# Mutating a minibinder against a DUF1292 protein

## The starting design

The starting design is an 88-residue minibinder that rests its second and third helices against an acidic helix of a DUF1292 domain-containing protein from Bacillales.

Target: MANDERIVPVPQERLREVFGNEIELVSEHGSLDKFEIKAEFQLGPYVYAALQSSAMKKEQEVELFRVILTDNGEPQLETIEDDDEWELAAEAYDDLLFANDEMP

Starting binder: SPRLKFEAKNDAEYIAALTAETDRRIGAVLRAVRGGLSREEARAQLRELRRQLTALMIQLQGDPDFPYARYRIRAYRKRVFDIIMALR

Folding the sequences together gives this model.
Amino acid sequence: MANDERIVPVPQERLREVFGNEIELVSEHGSLDKFEIKAEFQLGPYVYAALQSSAMKKEQEVELFRVILTDNGEPQLETIEDDDEWELAAEAYDDLLFANDEMP
Amino acid sequence: SPRLKFEAKNDAEYIAALTAETDRRIGAVLRAVRGGLSREEARAQLRELRRQLTALMIQLQGDPDFPYARYRIRAYRKRVFDIIMALR
């Protein structure tokens, strides 16, 4: 079995510094949808954000994006195209969500 | 997709039902892979199981009737993640 040295997620605030607790994204239908910024974290070389709309909250789901900085230093969201990268980011988010659930 | 739900009155009964159902679903996916199910489809089915386990952990947060079941659920969620990555 390959040795899997797990990278620990480190909280970040790039999106919240610009947008506060919510961000609006354009849906595939052209409407603006509001998403709560559930988490932002660095994992290895990349920064990720977990976003949640009210509809996604009912299903206890999040959408994950890379957070990149433009040349001007402004944060933008980028789709995660690699499935393994997505799975690693999703697992890191789950680890942050339940960091306090260690057994006594 | 339907949510997992177990009829149980305490942690021990909950954990037994959880273990049986989770093992059954993991086994079914792995058998299907040996029978030709694509790795992509197998990963999708395991992601759904992982999502359902996460929903259970949230539902049980702070429940005095089930103080320890969520730790077993988290352990299974991690196992499912490891299997997903191994199917690569």

Binder arginines and a lysine form salt bridges along the target from Asp84 to Asp101. Among these charges, binder Phe81 lies against target Glu87, Leu88 and Glu91, while binder Met57 meets target Phe98.

All structures and binding outcomes here are predictions, with no affinity measurements behind them. Each design mutates the parent sequence, meaning the best binder so far, and is compared with it.

## Arg77 to Thr

Changing Arg77 to Thr brings a large predicted gain. This helix 3 arginine formed a salt bridge with target Asp94, whereas threonine only grazes the target. Binder Thr54 now hydrogen-bonds to that aspartate, so a shorter side chain may let its neighbors settle. The mutation is kept.

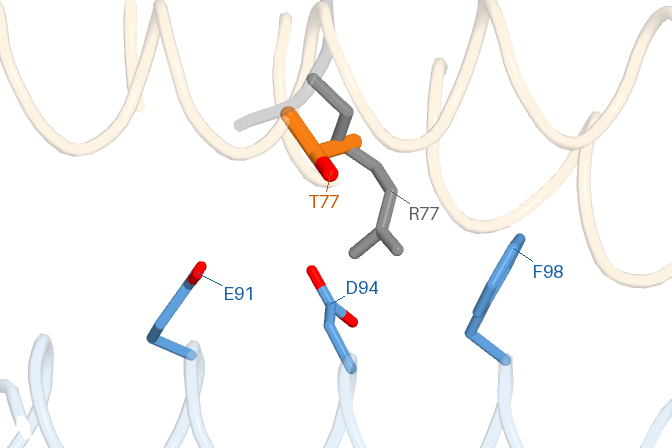
Arg77 to Thr, with the old side chain gray, the new one orange, and target Glu91, Asp94 and Phe98 blue. Each close-up shows one of several predicted models, with close polar atoms joined by dashes; the discussion ignores those that don't recur across predictions.

## Arg51 to His and Met85 to Arg

Together, Arg51 to His and Met85 to Arg score far below the parent sequence. On helix 2, histidine loses the salt bridge to target Glu61 and the hydrogen bond to target Glu59's backbone. On helix 3, arginine trades methionine's packing for a bridge to target Glu91. Either could be responsible.

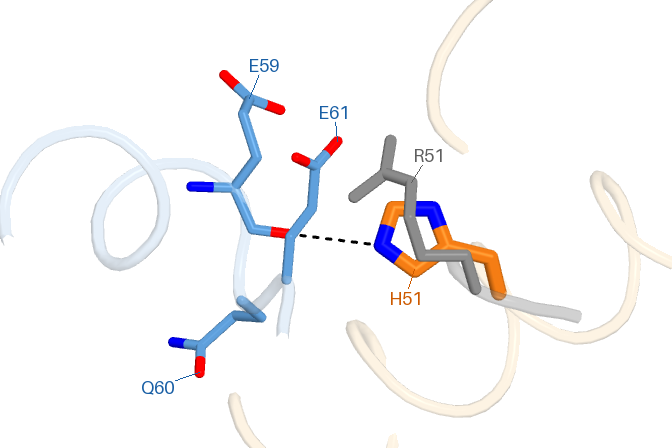
Arg51 to His beside target Glu59, Gln60 and Glu61.

## Ala16 to Arg and Thr54 to Arg

Ala16 to Arg with Thr54 to Arg leaves the prediction about level. The pose shifts, and Arg54 on binder helix 2 reaches target Asp94 and the Gln60 backbone, while binder Arg51 loses contacts. Position 16, on helix 1, makes no lasting contact either way. Neither mutation is kept.

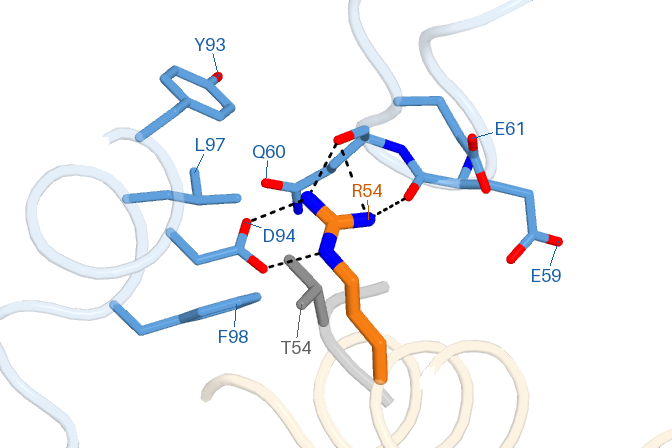
Thr54 to Arg near target Gln60, Tyr93, Asp94 and Leu97.

## Arg51 to His and Arg74 to Asn

Combining Arg51 to His with Arg74 to Asn is expected to hurt greatly, and the binder cannot be placed reliably. Arg74 on binder helix 3 had paired with target Glu91 and Asp95. Removing positive charge from both interface helices probably undermines the match to this acidic surface.

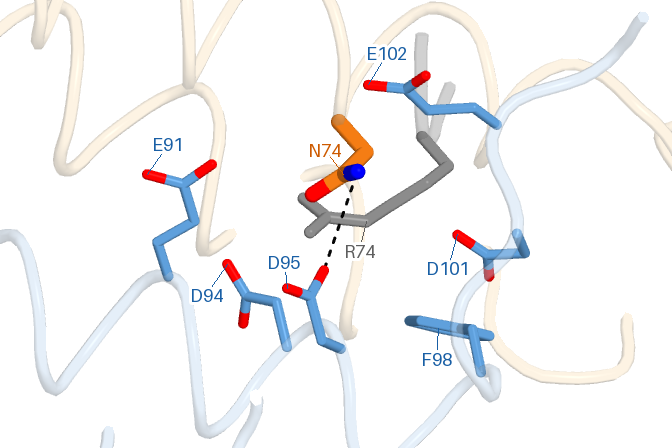
Arg74 to Asn with target Glu91, Asp94, Asp95 and Phe98.

## Tyr71 to Trp

Tyr71 to Trp comes out behind in the prediction. The larger helix 3 ring keeps target Phe98 and extends to target Glu102, Met103 and Pro104. However, binder Met57 loses its contact with that phenylalanine, which may outweigh the added surface.

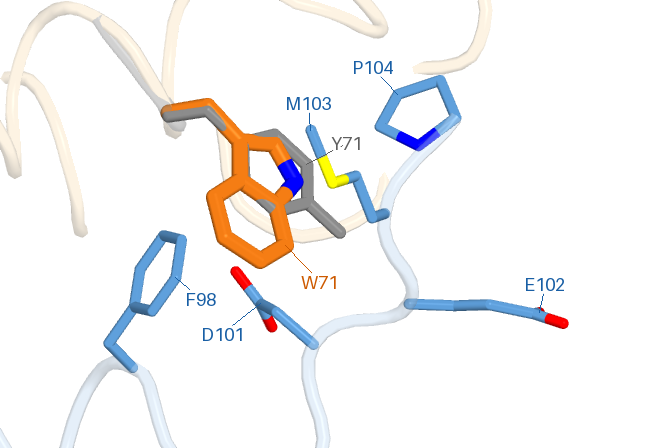
Tyr71 to Trp with target Phe98 and Asp101 through Pro104.

## Arg70 to Leu

Replacing Arg70 with Leu gives a predicted loss. From helix 3, leucine touches target Phe98 and Asp101, but cannot reproduce arginine's hydrogen bond to the former's backbone or salt bridge to the latter. Packing alone seems a poor substitute.

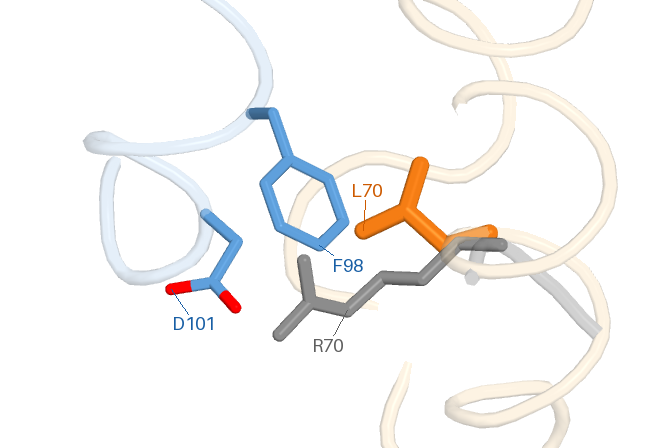
Arg70 to Leu beside target Phe98 and Asp101.

## Arg47 to His and Met57 to Lys

Arg47 to His plus Met57 to Lys, both on helix 2, falls far behind in the prediction and yields no dependable structure. The arginine had paired with target Glu87, and the methionine lay against target Phe98. Losing a salt bridge or putting charge into a nonpolar contact could each be costly.

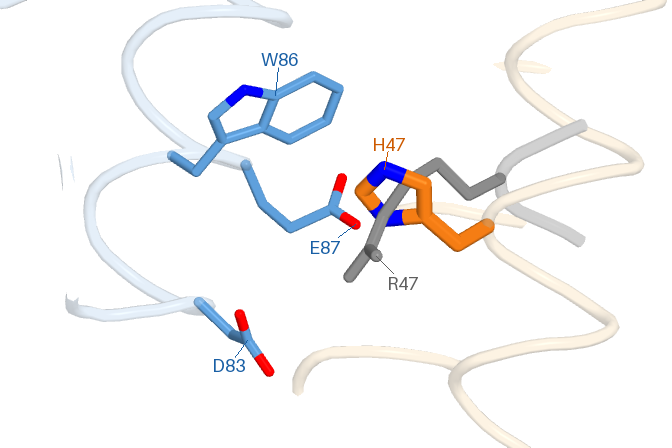
Arg47 to His with target Asp83, Trp86 and Glu87.

## Thr54 to Tyr

For Thr54 to Tyr, the predicted loss is large. Threonine had hydrogen-bonded to target Asp94. A bulky, rigid ring may fit poorly beside that carboxylate, though the new pose is too uncertain to tell.

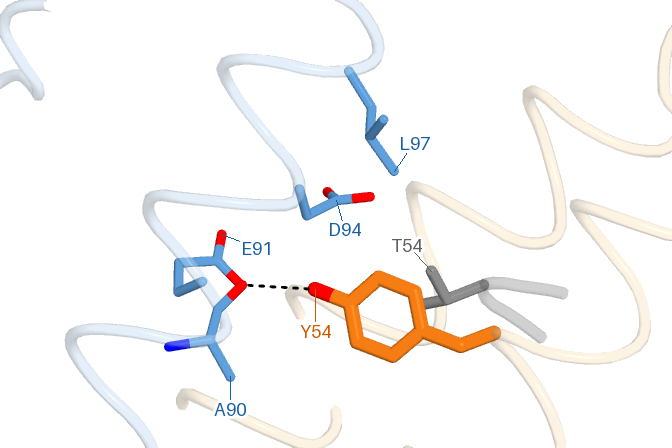
Thr54 to Tyr with target Ala90, Glu91, Asp94 and Leu97.

## Ala55 to Gly and Phe81 to Leu

With Ala55 to Gly and Phe81 to Leu, the design scores far below the parent sequence. Glycine hardly reaches target Gln60 and may loosen helix 2. On helix 3, leucine retains target Glu91 but loses target Glu87 and Leu88. Both mutations reduce packing, and their effects cannot be separated.

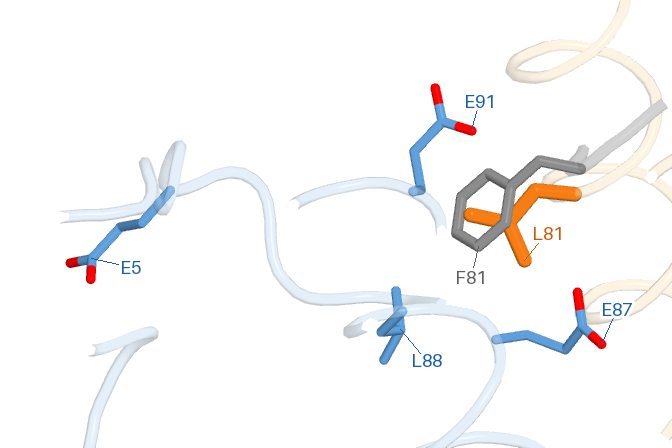
Phe81 to Leu near target Glu87, Leu88 and Glu91.

## Arg43 to Gly and Lys78 to Glu

Arg43 to Gly and Lys78 to Glu together bring a large predicted loss, leaving the binder's placement unresolved. Glycine removes the helix 2 partner of target Asp84. Glutamate puts negative charge on helix 3 near target Glu91 and Asp95, plausibly causing repulsion.

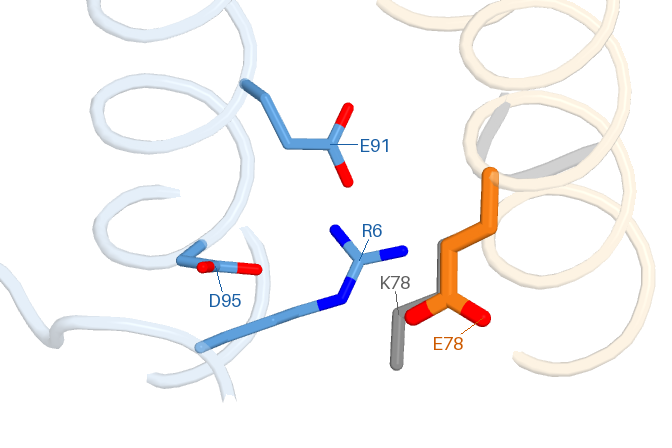
Lys78 to Glu with target Arg6, Glu91 and Asp95.

## Thr54 to Arg

On its own, Thr54 to Arg is expected to help, and it joins the parent sequence. Arginine takes over the salt bridge to target Asp94 from binder Arg50, hydrogen-bonds to target Gln60's backbone and touches target Leu97. Ala16 to Arg apparently offset this benefit earlier, despite making no steady contact itself.

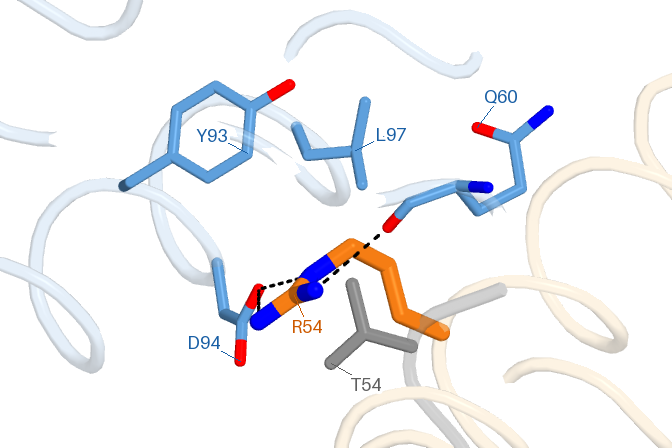
Thr54 to Arg among target Gln60, Tyr93, Asp94 and Leu97.

## Tyr71 to Trp, with Arg54 present

In this background, Tyr71 to Trp makes essentially no predicted difference and is not kept. The ring stays on target Phe98 and adds target Met103, seemingly too little to matter.

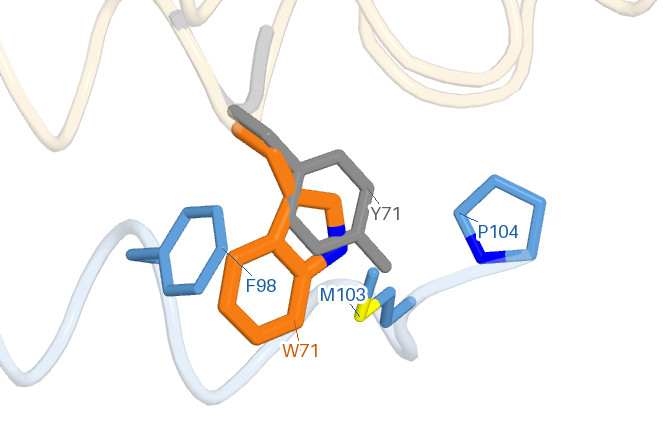
Tyr71 to Trp beside target Phe98, Met103 and Pro104.

## Tyr71 to Trp and Thr77 to Ser

Pairing Tyr71 to Trp with Thr77 to Ser comes out far ahead in the prediction, and both are carried forward. Tryptophan now spreads across target Phe98 and the tail from Asp101 to Pro104. Serine, like threonine, only brushes target Glu91 and Asp94. Since tryptophan alone was neutral, the smaller residue may permit a fit that suits the large ring.

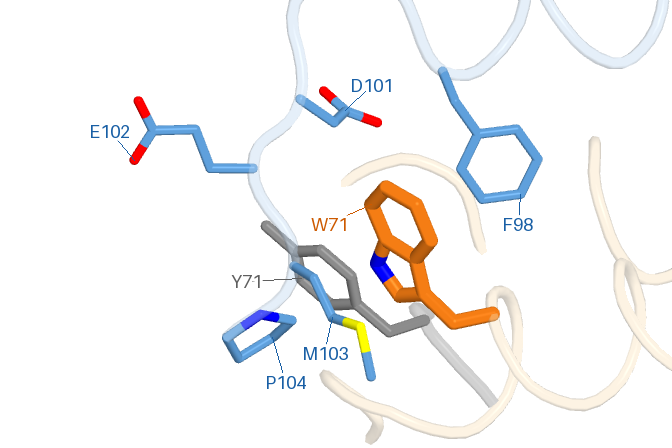
Tyr71 to Trp with target Phe98 and tail residues Asp101 to Pro104.

## Trp71 to Tyr

Reverting Trp71 to Tyr produces a large predicted loss. Tyrosine holds target Phe98 but gives up the tail. Binder Ser77 is therefore insufficient alone, and the preceding gain appears to need both mutations.

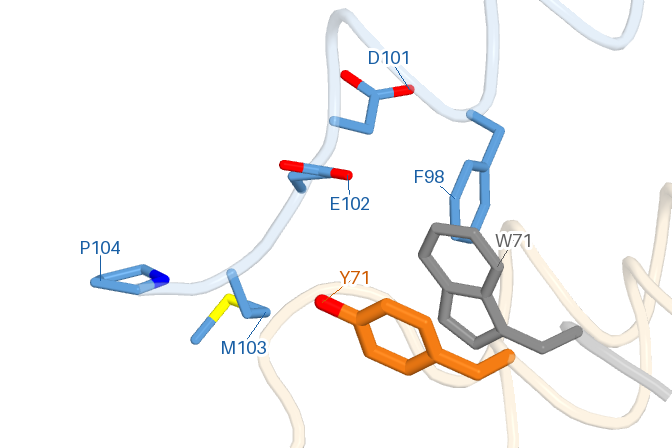
Trp71 to Tyr near target Phe98 and Asp101 through Pro104.

## Ala44 to Glu and Ile58 to Val

Ala44 to Glu with Ile58 to Val, both on helix 2, is expected to hurt badly. The shorter valine keeps target Gln60 but loses target Leu97. Glutamate finds no steady partner, though its charge may be unfavorable near an acidic target. Neither effect is isolated.

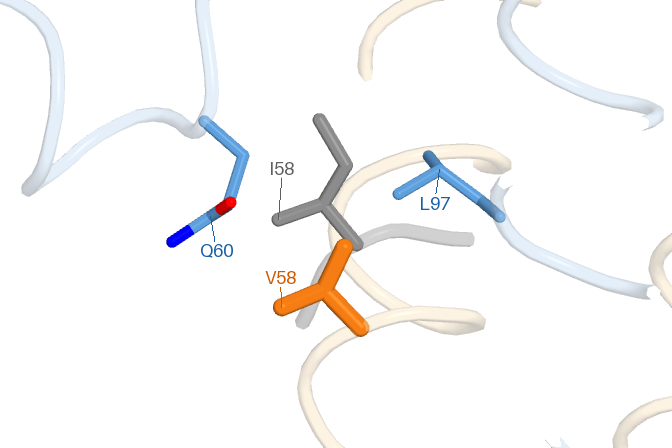
Ile58 to Val beside target Gln60 and Leu97.

## Ser1 to Pro

Ser1 to Pro scores far below the parent sequence. The N-terminal serine only skimmed target Glu61, and proline makes no lasting contact. Binder Arg47 and Arg50 change partners, but the contacts do not readily explain so large an effect.

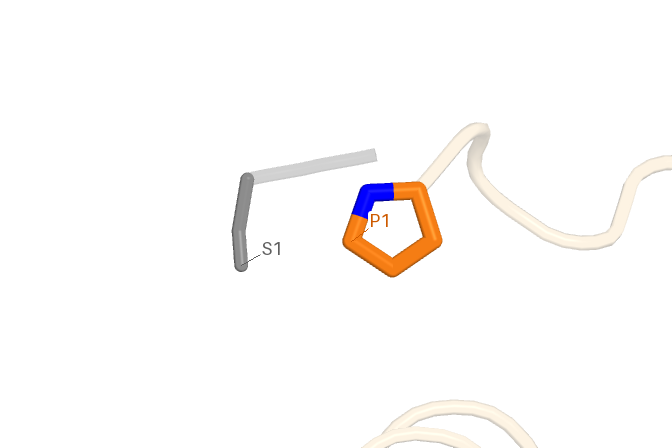
Ser1 to Pro, with the old binder overlaid on the new pose and no target residue close enough to draw.

## Phe66 to Tyr

Changing Phe66 to Tyr leads to a large predicted loss. Neither ring engages the target from this binder loop. Elsewhere, binder Met57 parts from target Asp94, but why an added hydroxyl matters so much is unclear.

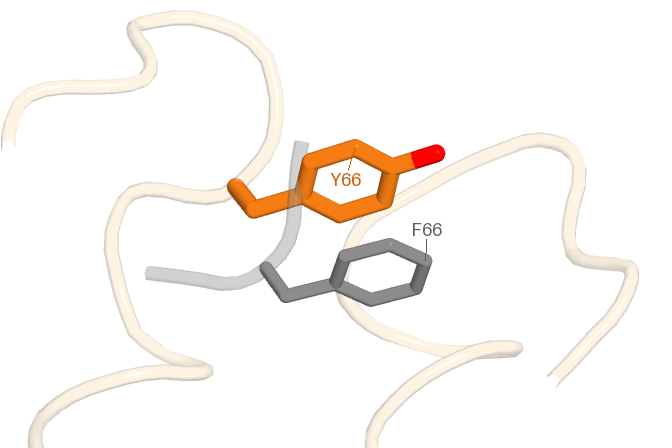
Phe66 to Tyr, with no target residue near enough to show.

## Met85 to Lys

Met85 to Lys scores about level with the parent sequence and is not kept. Contact with target Asp84 disappears, while binder Lys78 gains a salt bridge to target Glu91, perhaps compensating.

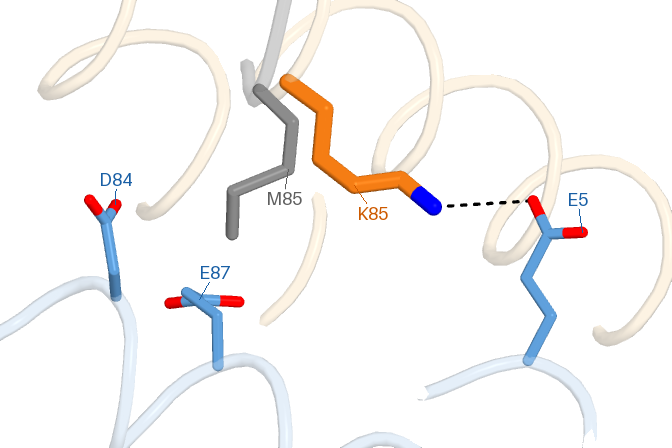
Met85 to Lys with target Glu5, Asp84 and Glu87.

## Arg54 to Phe

Arg54 to Phe comes out far behind in the prediction. The ring rests against target Ala90, Tyr93 and Asp94 but cannot form arginine's salt bridge with the aspartate. As with tyrosine, an aromatic side chain seems ill suited here.

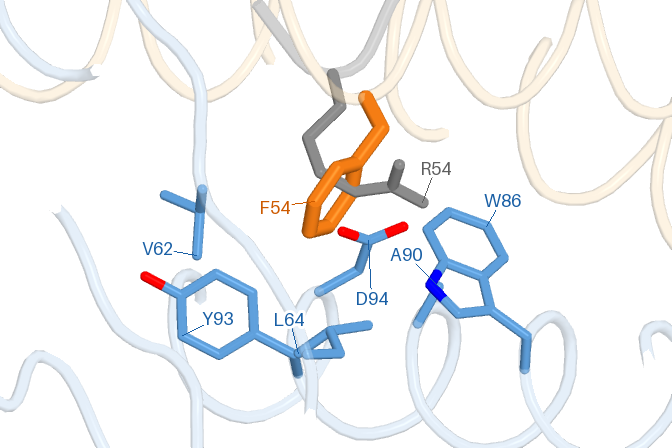
Arg54 to Phe among target Trp86, Ala90, Tyr93 and Asp94.

## The final design

The best design carries Thr54 to Arg, Tyr71 to Trp and Arg77 to Ser, the last by way of threonine. It shows a large predicted gain over the start, with a confidently modelled interface.

Final binder: SPRLKFEAKNDAEYIAALTAETDRRIGAVLRAVRGGLSREEARAQLRELRRQLRALMIQLQGDPDFPYARWRIRAYSKRVFDIIMALR

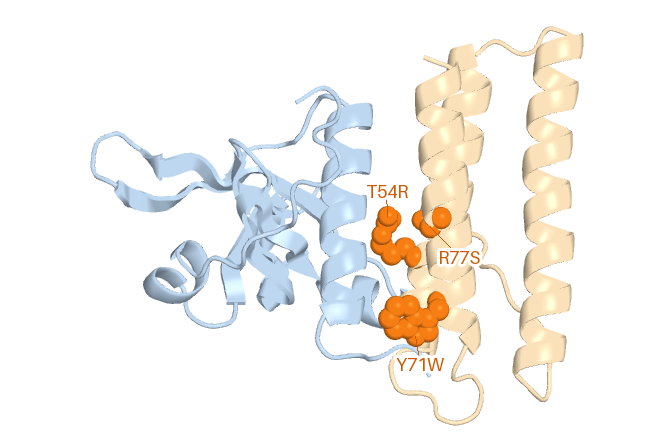
The final complex, with the target pale blue, the binder pale orange and the side chains that differ from the start as orange spheres.

## What this target wants

The predictions favor long, positive side chains facing the target's acids. Binder Arg54 pairs with target Asp94 and binder Arg70 with target Asp101, and single mutations support both. Binder Arg43, Arg47, Arg51 and Arg74 extend this network, though they were changed only alongside other residues, and Arg50 was never changed. Placement matters as much as charge, since binder position 77 does better with a small hydroxyl side chain than with arginine.

For packing, the predictions favor binder Trp71 across the target's Phe98 and tail, provided binder Ser77 accompanies it. Binder Met57, Ile58 and Phe81 supply further nonpolar contact, which the paired mutations suggest preserving.

The predictions disfavor aromatic rings at binder position 54 and leucine at 70 and, less certainly, added acids or smaller packing residues. Even positions with little target contact call for care, as proline at binder position 1 and tyrosine at 66 both bring large predicted losses.